Minibinder design against a DinB-like domain-containing protein

The target is a DinB-like domain-containing protein from Actinomycetota, possibly a single domain of it. Its site is largely helical, with an acidic stretch at E76, E77 and D81 and a face bearing Q132, F133, K136, H140 and Q147. Loops and strands add W40, F74 and the segment from H122 to I128.

Target sequence: MSQTPAELLAAYKSNGKEFAEVAASIPAADLNKAMPGGEWPPAFVIHHMVDAELHFATRYLHILTSDKPTIINFAEEAYPDRTHYSQRSAAESIALYKSIHAVIENILENASESDWERKGVHFELGEIPMKQFFAKAVGHNAEHAQQLRDLMA

The starting minibinder has 65 residues, forming two helices and a loop tail: MTRRERRRRRRRYRRLRRRLLRRLARAEEMARDSPAAQWFVNRYRSMLEAMEAAGDDDPEEYFDL

Predicted starting complex, target first:
Amino acid sequence: MSQTPAELLAAYKSNGKEFAEVAASIPAADLNKAMPGGEWPPAFVIHHMVDAELHFATRYLHILTSDKPTIINFAEEAYPDRTHYSQRSAAESIALYKSIHAVIENILENASESDWERKGVHFELGEIPMKQFFAKAVGHNAEHAQQLRDLMA
Amino acid sequence: MTRRERRRRRRRYRRLRRRLLRRLARAEEMARDSPAAQWFVNRYRSMLEAMEAAGDDDPEEYFDL
């Protein structure tokens, strides 16, 4: 059974706080430490999360302001090399992540019931309601917080 | 569940599986020159295996938006 918008918002706030706290707890010496077997350094997880949240944020904004907008693909695979993750600041990514979360929480707290049913056109899945995009973002935040915890275990 | 509903679920499953296979192929191509892309290869392979094990039961669960 799917969560309500209010339940999703509560989870988003909790998951975002947890991710930011875990990310901020990582010693500087560990942030870009090479990892075996296709694992990311912790900094890469942090940069990926802020990039993903930027994409999700623009989706909510576009869905709220246009009728069935085309959703821009998040070609995540290209970001580590093409946006130079090894040169990006984890502190700057964490600060931006927290700011994006604050803005999104405020916007979505004030969204009407009908706003949550507004749709964007996903390039692979077709018409998807904003609630479904948000539910995925909520889970995505929890998943990568756990990834960071696993990397530091 | 009706015969019509079962056909829609199978078509949806096949469409989503094909799209996940395309994501995997792109990640594999990038991983030739990008060690960081290997993480996506591993993730998409795991997602594909989970989707196939579940069959056409909620295939969207295994698909990042």

All structures and binding effects here are computed, not measured. Each step makes one or more swaps in the current lead, initially the starting binder, and is compared with it.

Step 1 swaps R12→F and W39→Y, and the binder is predicted to be tighter. In the first helix, F12 rests on target L125, where the arginine had no steady partner. In the second, Y39 keeps target W40 and Q147 but gives up H144. The new nonpolar contact may help, though neither swap is tested alone. Both go into the current lead.

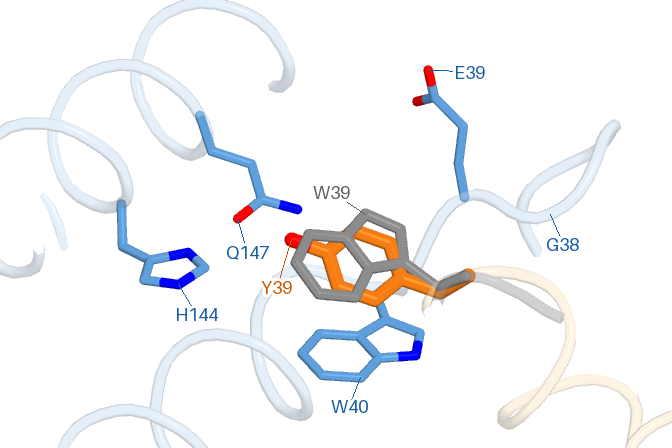
W39→Y near target W40, H144 and Q147, with the old side chain gray, the new one orange and target residues blue. The close-ups each come from a single predicted structure, whose polar contacts are dashed; the text goes by what most predictions agree on, which may be fewer bonds.

Step 2, Y39→Q with F40→Q, seems to hurt predicted binding. Q39 hydrogen bonds to target G38, W40 and Q147. Binder F40 lay against target W40, H48, E76, E77 and P80, and glutamine lets go of H48 and P80. The added hydrogen bonds apparently cannot replace the two rings, and the lead stands.

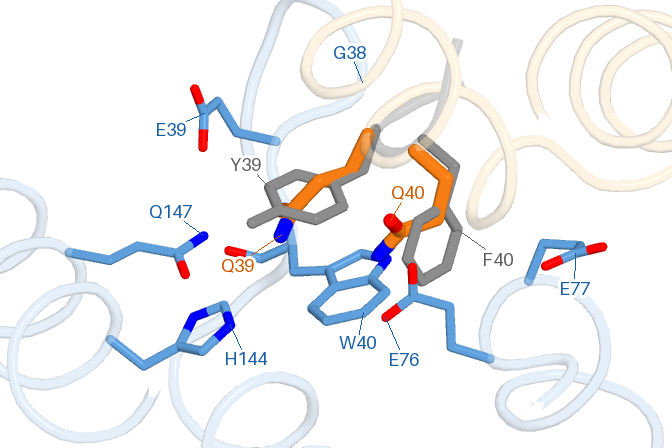
F40→Q and Y39→Q beside target G38, W40, E76, E77 and Q147.

Step 3 combines L16→D, Y39→F and F40→Q, and estimated affinity is far lower than the lead's. F39 keeps the tyrosine's partners, but Q40 retains only target E76 and E77. Binder D16 and F12 both lose target L125, plausibly because a charge suits that nonpolar spot poorly.

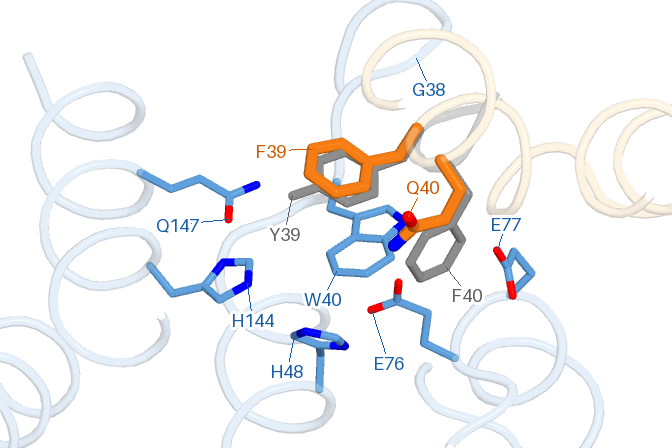
F40→Q and Y39→F among target W40, H48, E76, E77 and Q147.

Step 4 is F40→K alone, and the modelled association is disfavored relative to the lead. Lysine forms a salt bridge with target E76 while losing H48 and P80. Despite the acids nearby, this position appears to prefer a nonpolar side chain.

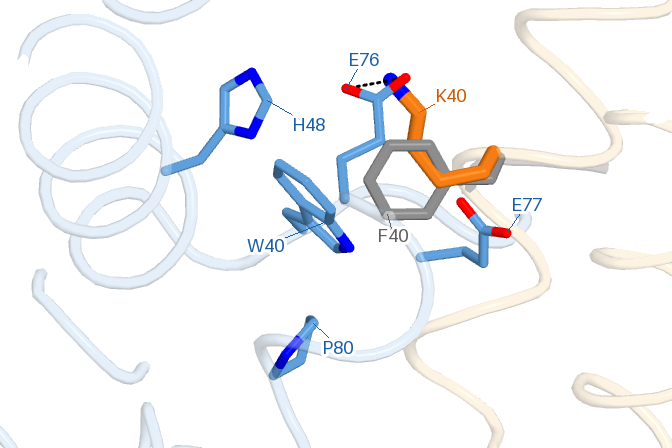
F40→K with target W40, H48, E76, E77 and P80.

Step 5, with Y39→W, F63→L and L65→I, is predicted to perform on par with the lead, which stays. W39 reaches target G38 and H144. In the tail, L63 loses side-chain contact with target I128 and K136, while I65 picks up H122 and I128. These shifts may offset one another.

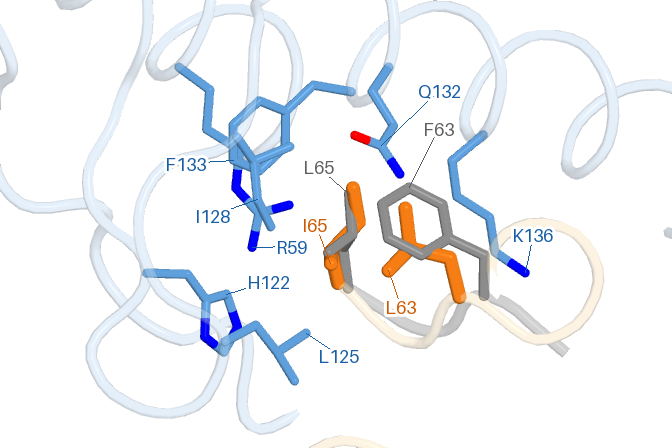
L65→I and F63→L near target H122, I128, Q132, F133 and K136.

Step 6 brings R15→P, R43→S and F63→R, and the model suggests a much looser binder. P15 only grazes target L125, losing the arginine's hydrogen bond, and may distort its helix. S43 forfeits the salt bridge to target E143, and R63 leaves I128, Q132 and K136. Any of these could contribute.

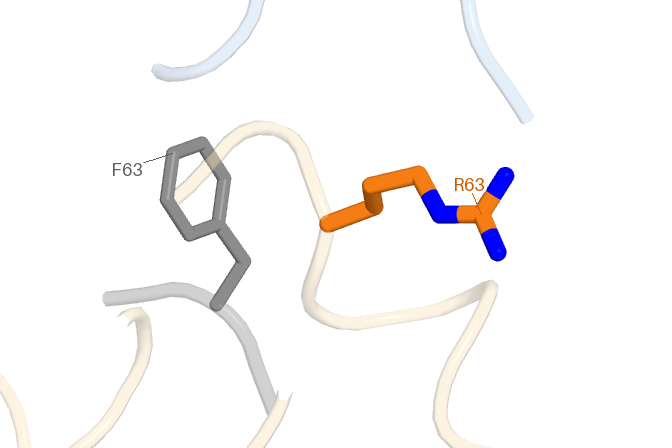
F63→R, with the old binder laid onto the new pose and no target residue close enough to draw.

Step 7, Y39→F, F40→R and F63→N, seems to hurt predicted binding badly. The model cannot place this binder reliably, so there are no new contacts to read. Replacing the rings at binder positions 40 and 63 with polar groups is one possible cause.

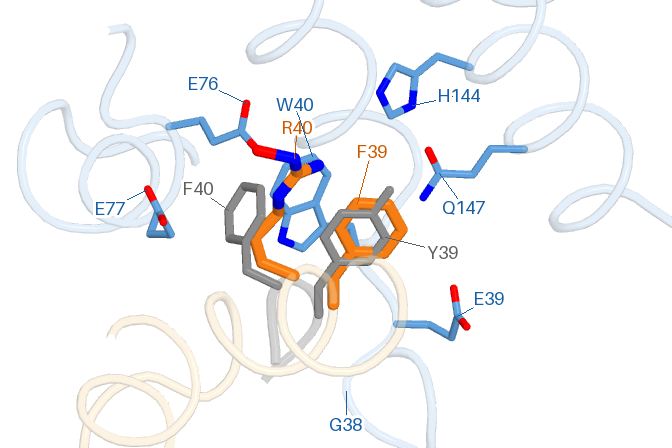
F40→R and Y39→F with target W40, E76, E77, H144 and Q147.

Step 8 makes M30→I, R43→K and F63→Y, and estimated affinity stays close to the lead's. I30 covers target E77 and A78 as methionine did, and K43 trades a salt bridge to target E143 for one to E76. Y63 loses target I128 but hydrogen bonds to Q132. These conservative swaps are not kept.

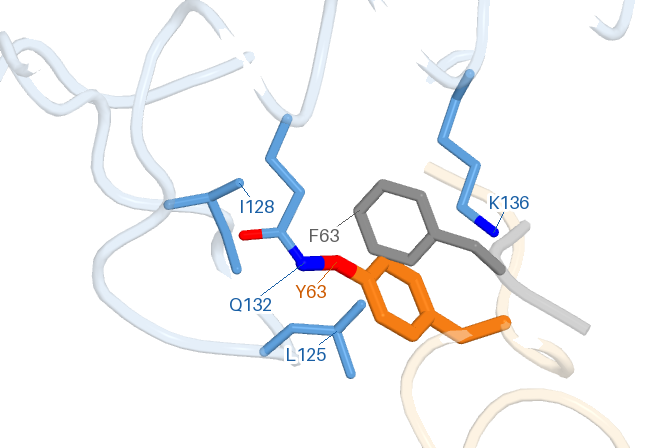
F63→Y beside target L125, I128, Q132 and K136.

Step 9 is F63→M alone, and the computed association is on par with the lead. Methionine still lies against target Q132 and K136, though it loses I128 and the backbone hydrogen bond to K136. A ring seems unnecessary here. The lead keeps F63.

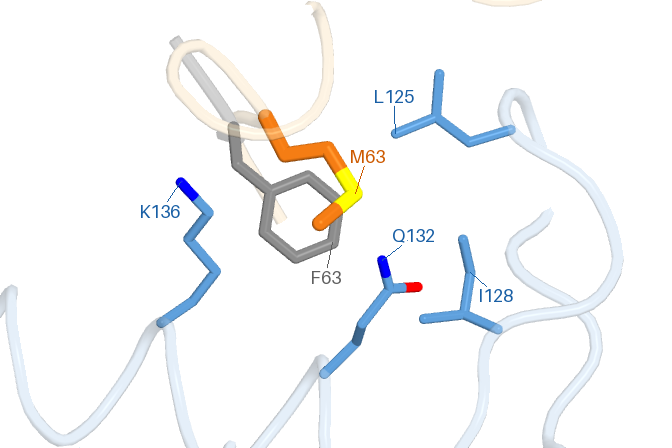
F63→M beside target L125, I128, Q132 and K136.

Step 10, L65→N, is predicted to perform better than the lead. The terminal leucine sat on target F133 and K136. Asparagine settles instead among F74, E76 and H140, hydrogen bonding to the latter two. Its small amide can both donate and accept hydrogen bonds, which likely suits this partly polar spot. N65 joins the current lead.

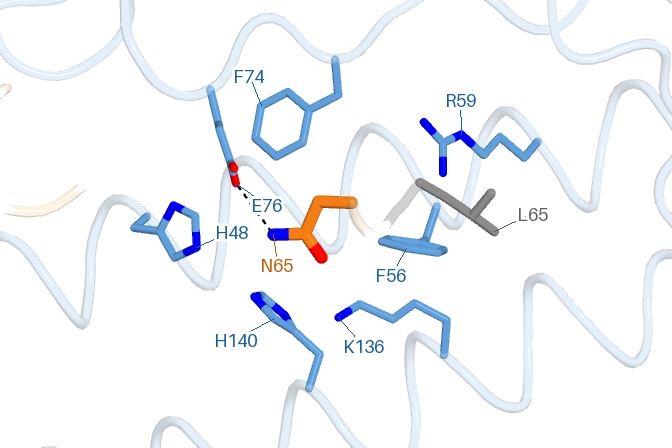
L65→N with target R59, F74, E76, K136 and H140.

Step 11 swaps R23→K, F40→M and F63→M, and the binder is predicted to be tighter than the lead. K23 keeps a salt bridge to target E77 but drops F74 and E76. M40 holds target W40, E76 and E77 without H48 or P80, and M63 keeps the ring's partners except I128, which binder F12 now touches. The contacts do not clearly explain the gain. Still, M40 has the same neighbors as K40 had, hinting that nonpolar character matters more than reach. All three swaps carry forward.

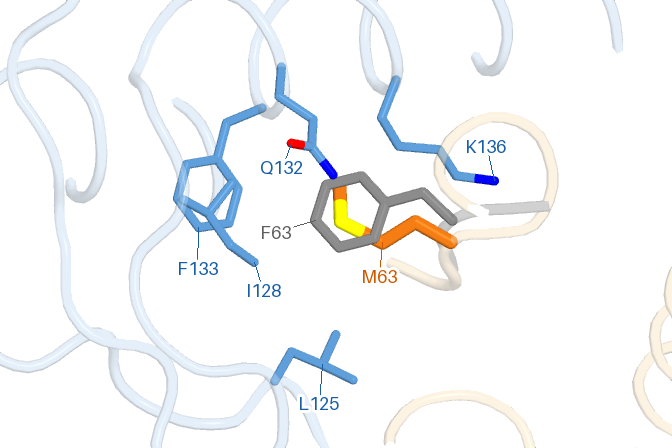
F63→M against target L125, I128, Q132, F133 and K136.

Step 12, Q38→A with E60→R, seems to do little to predicted binding, so the lead stays. A38 merely brushes target G38, where glutamine rested, and R60 lies on target Q132 as glutamate did. Tolerance of a charge reversal suggests that binder position 60 is peripheral.

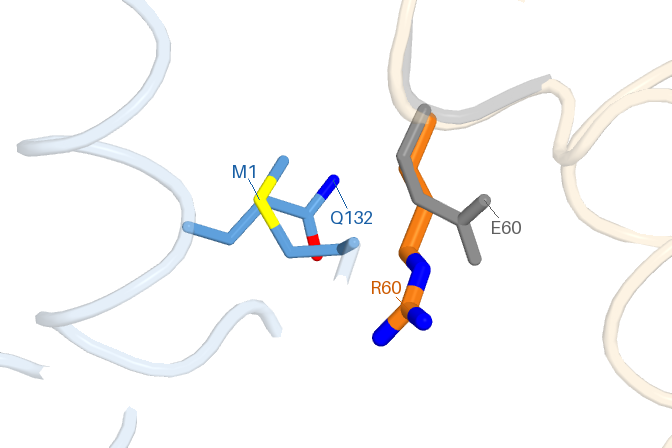
E60→R near target M1 and Q132.

Step 13 introduces R22→G, R43→L and E60→Y, and estimated affinity falls far below the lead's. G22 loses the salt bridge to target E124, L43 loses the one to E143, and Y60 leaves Q132. The binder also sits differently. Removing the charge pairs may unsettle it, and glycine may weaken its first helix.

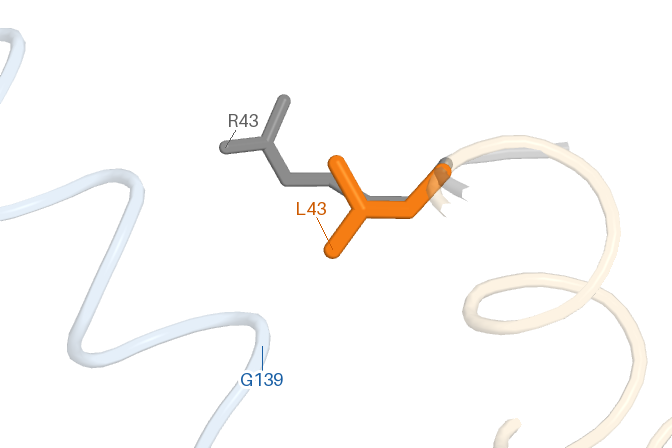
R43→L near target G139, with the old binder laid onto the new pose.

Step 14 pairs Y39→W with N65→R, and the modelled association is disfavored relative to the lead. W39 adds target G38 and H144 but loses the hydrogen bond to Q147. R65 keeps most of the asparagine's partners, forms a salt bridge with target E76 and hydrogen bonds to H144. These contacts do not explain the drop. W39 was tolerated in step 5, so the bulkier arginine is a suspect, though unproven.

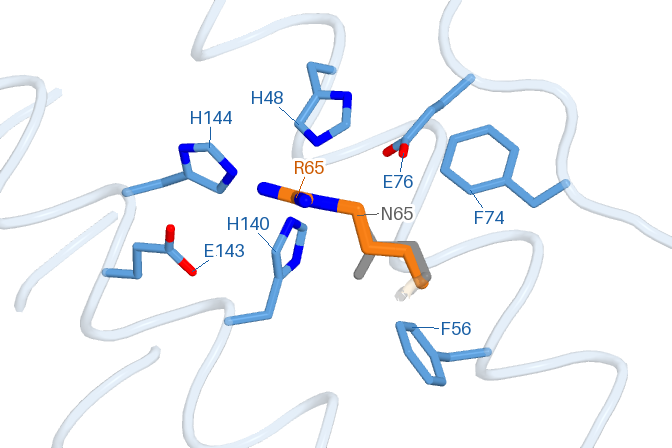
N65→R among target F56, F74, E76, H140 and H144.

Step 15, with F12→Y, R19→K and Q38→Y, is predicted to perform far worse than the lead. Y12 keeps target L125 and I128, while Y38 has little hold on target G38. K19 stays beside target H122, E124 and L125 but loses the hydrogen bond to N73 and the salt bridge to E124. Arginine's branched tip may be needed to serve both.

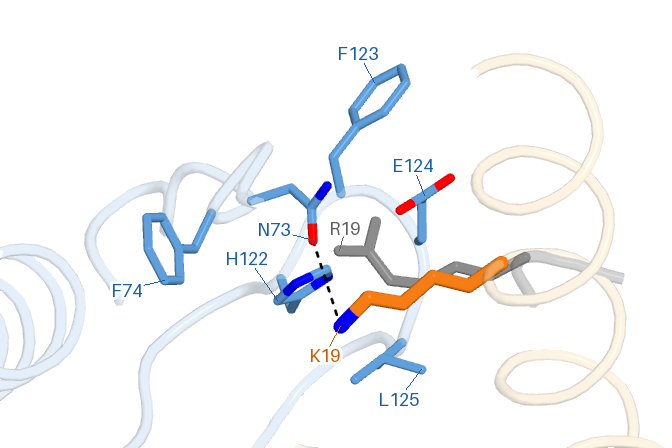
R19→K with target N73, H122, E124 and L125.

Step 16 makes R19→L, M30→L and M40→F, and the prediction is a looser binder than the lead. L30 keeps target E77 and A78, and F40 regains H48 and P80. L19 loses target N73, H122 and the E124 salt bridge, although binder R18 now pairs with E124. This again points to R19 without isolating it.

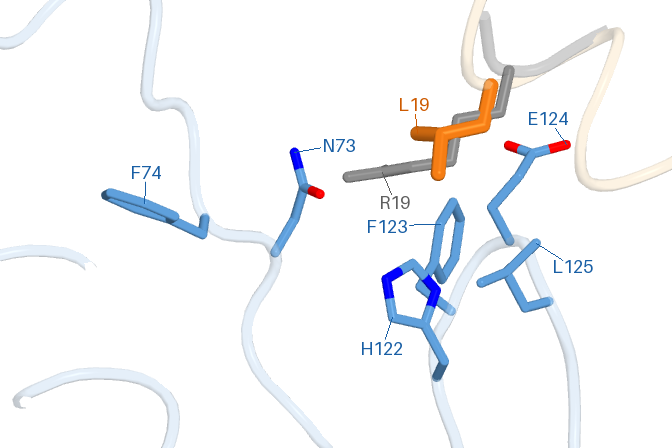
R19→L with target N73, H122, E124 and L125.

The best design comes from step 11 and carries R12→F, R23→K, W39→Y, F40→M, F63→M and L65→N. It is predicted to bind far better than the start, with a confidently modelled interface.

Final sequence: MTRRERRRRRRFYRRLRRRLLRKLARAEEMARDSPAAQYMVNRYRSMLEAMEAAGDDDPEEYMDN

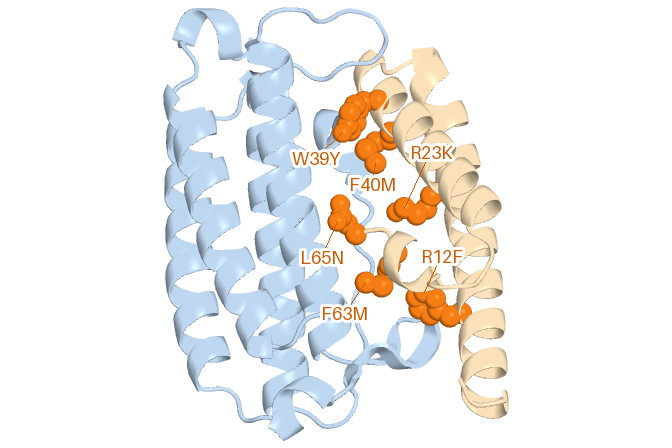
The final complex, with the target pale blue, the binder pale orange and side chains that differ from the start as orange spheres.

For this target, the predictions favor nonpolar binder residues at 12 and 16 over target L125, and at 63 along Q132, F133 and K136, where a ring is optional. They favor an aromatic at 39 and methionine or phenylalanine at 40, both against target W40. Binder position 65 does best with asparagine, hydrogen bonding to target E76 and H140, the only gain traced to a single swap.

The better-predicted designs also keep R19 facing target N73 and E124, and basic residues at 22, 23 and 43 facing the target's glutamates. Binder positions 30 and 60 look more forgiving. The predictions argue against a charge at 40 and, from combined swaps only, against glutamine there, polar replacements such as aspartate at 16 or arginine and asparagine at 63, proline or glycine in the first helix, and loss of the positive charge at 43.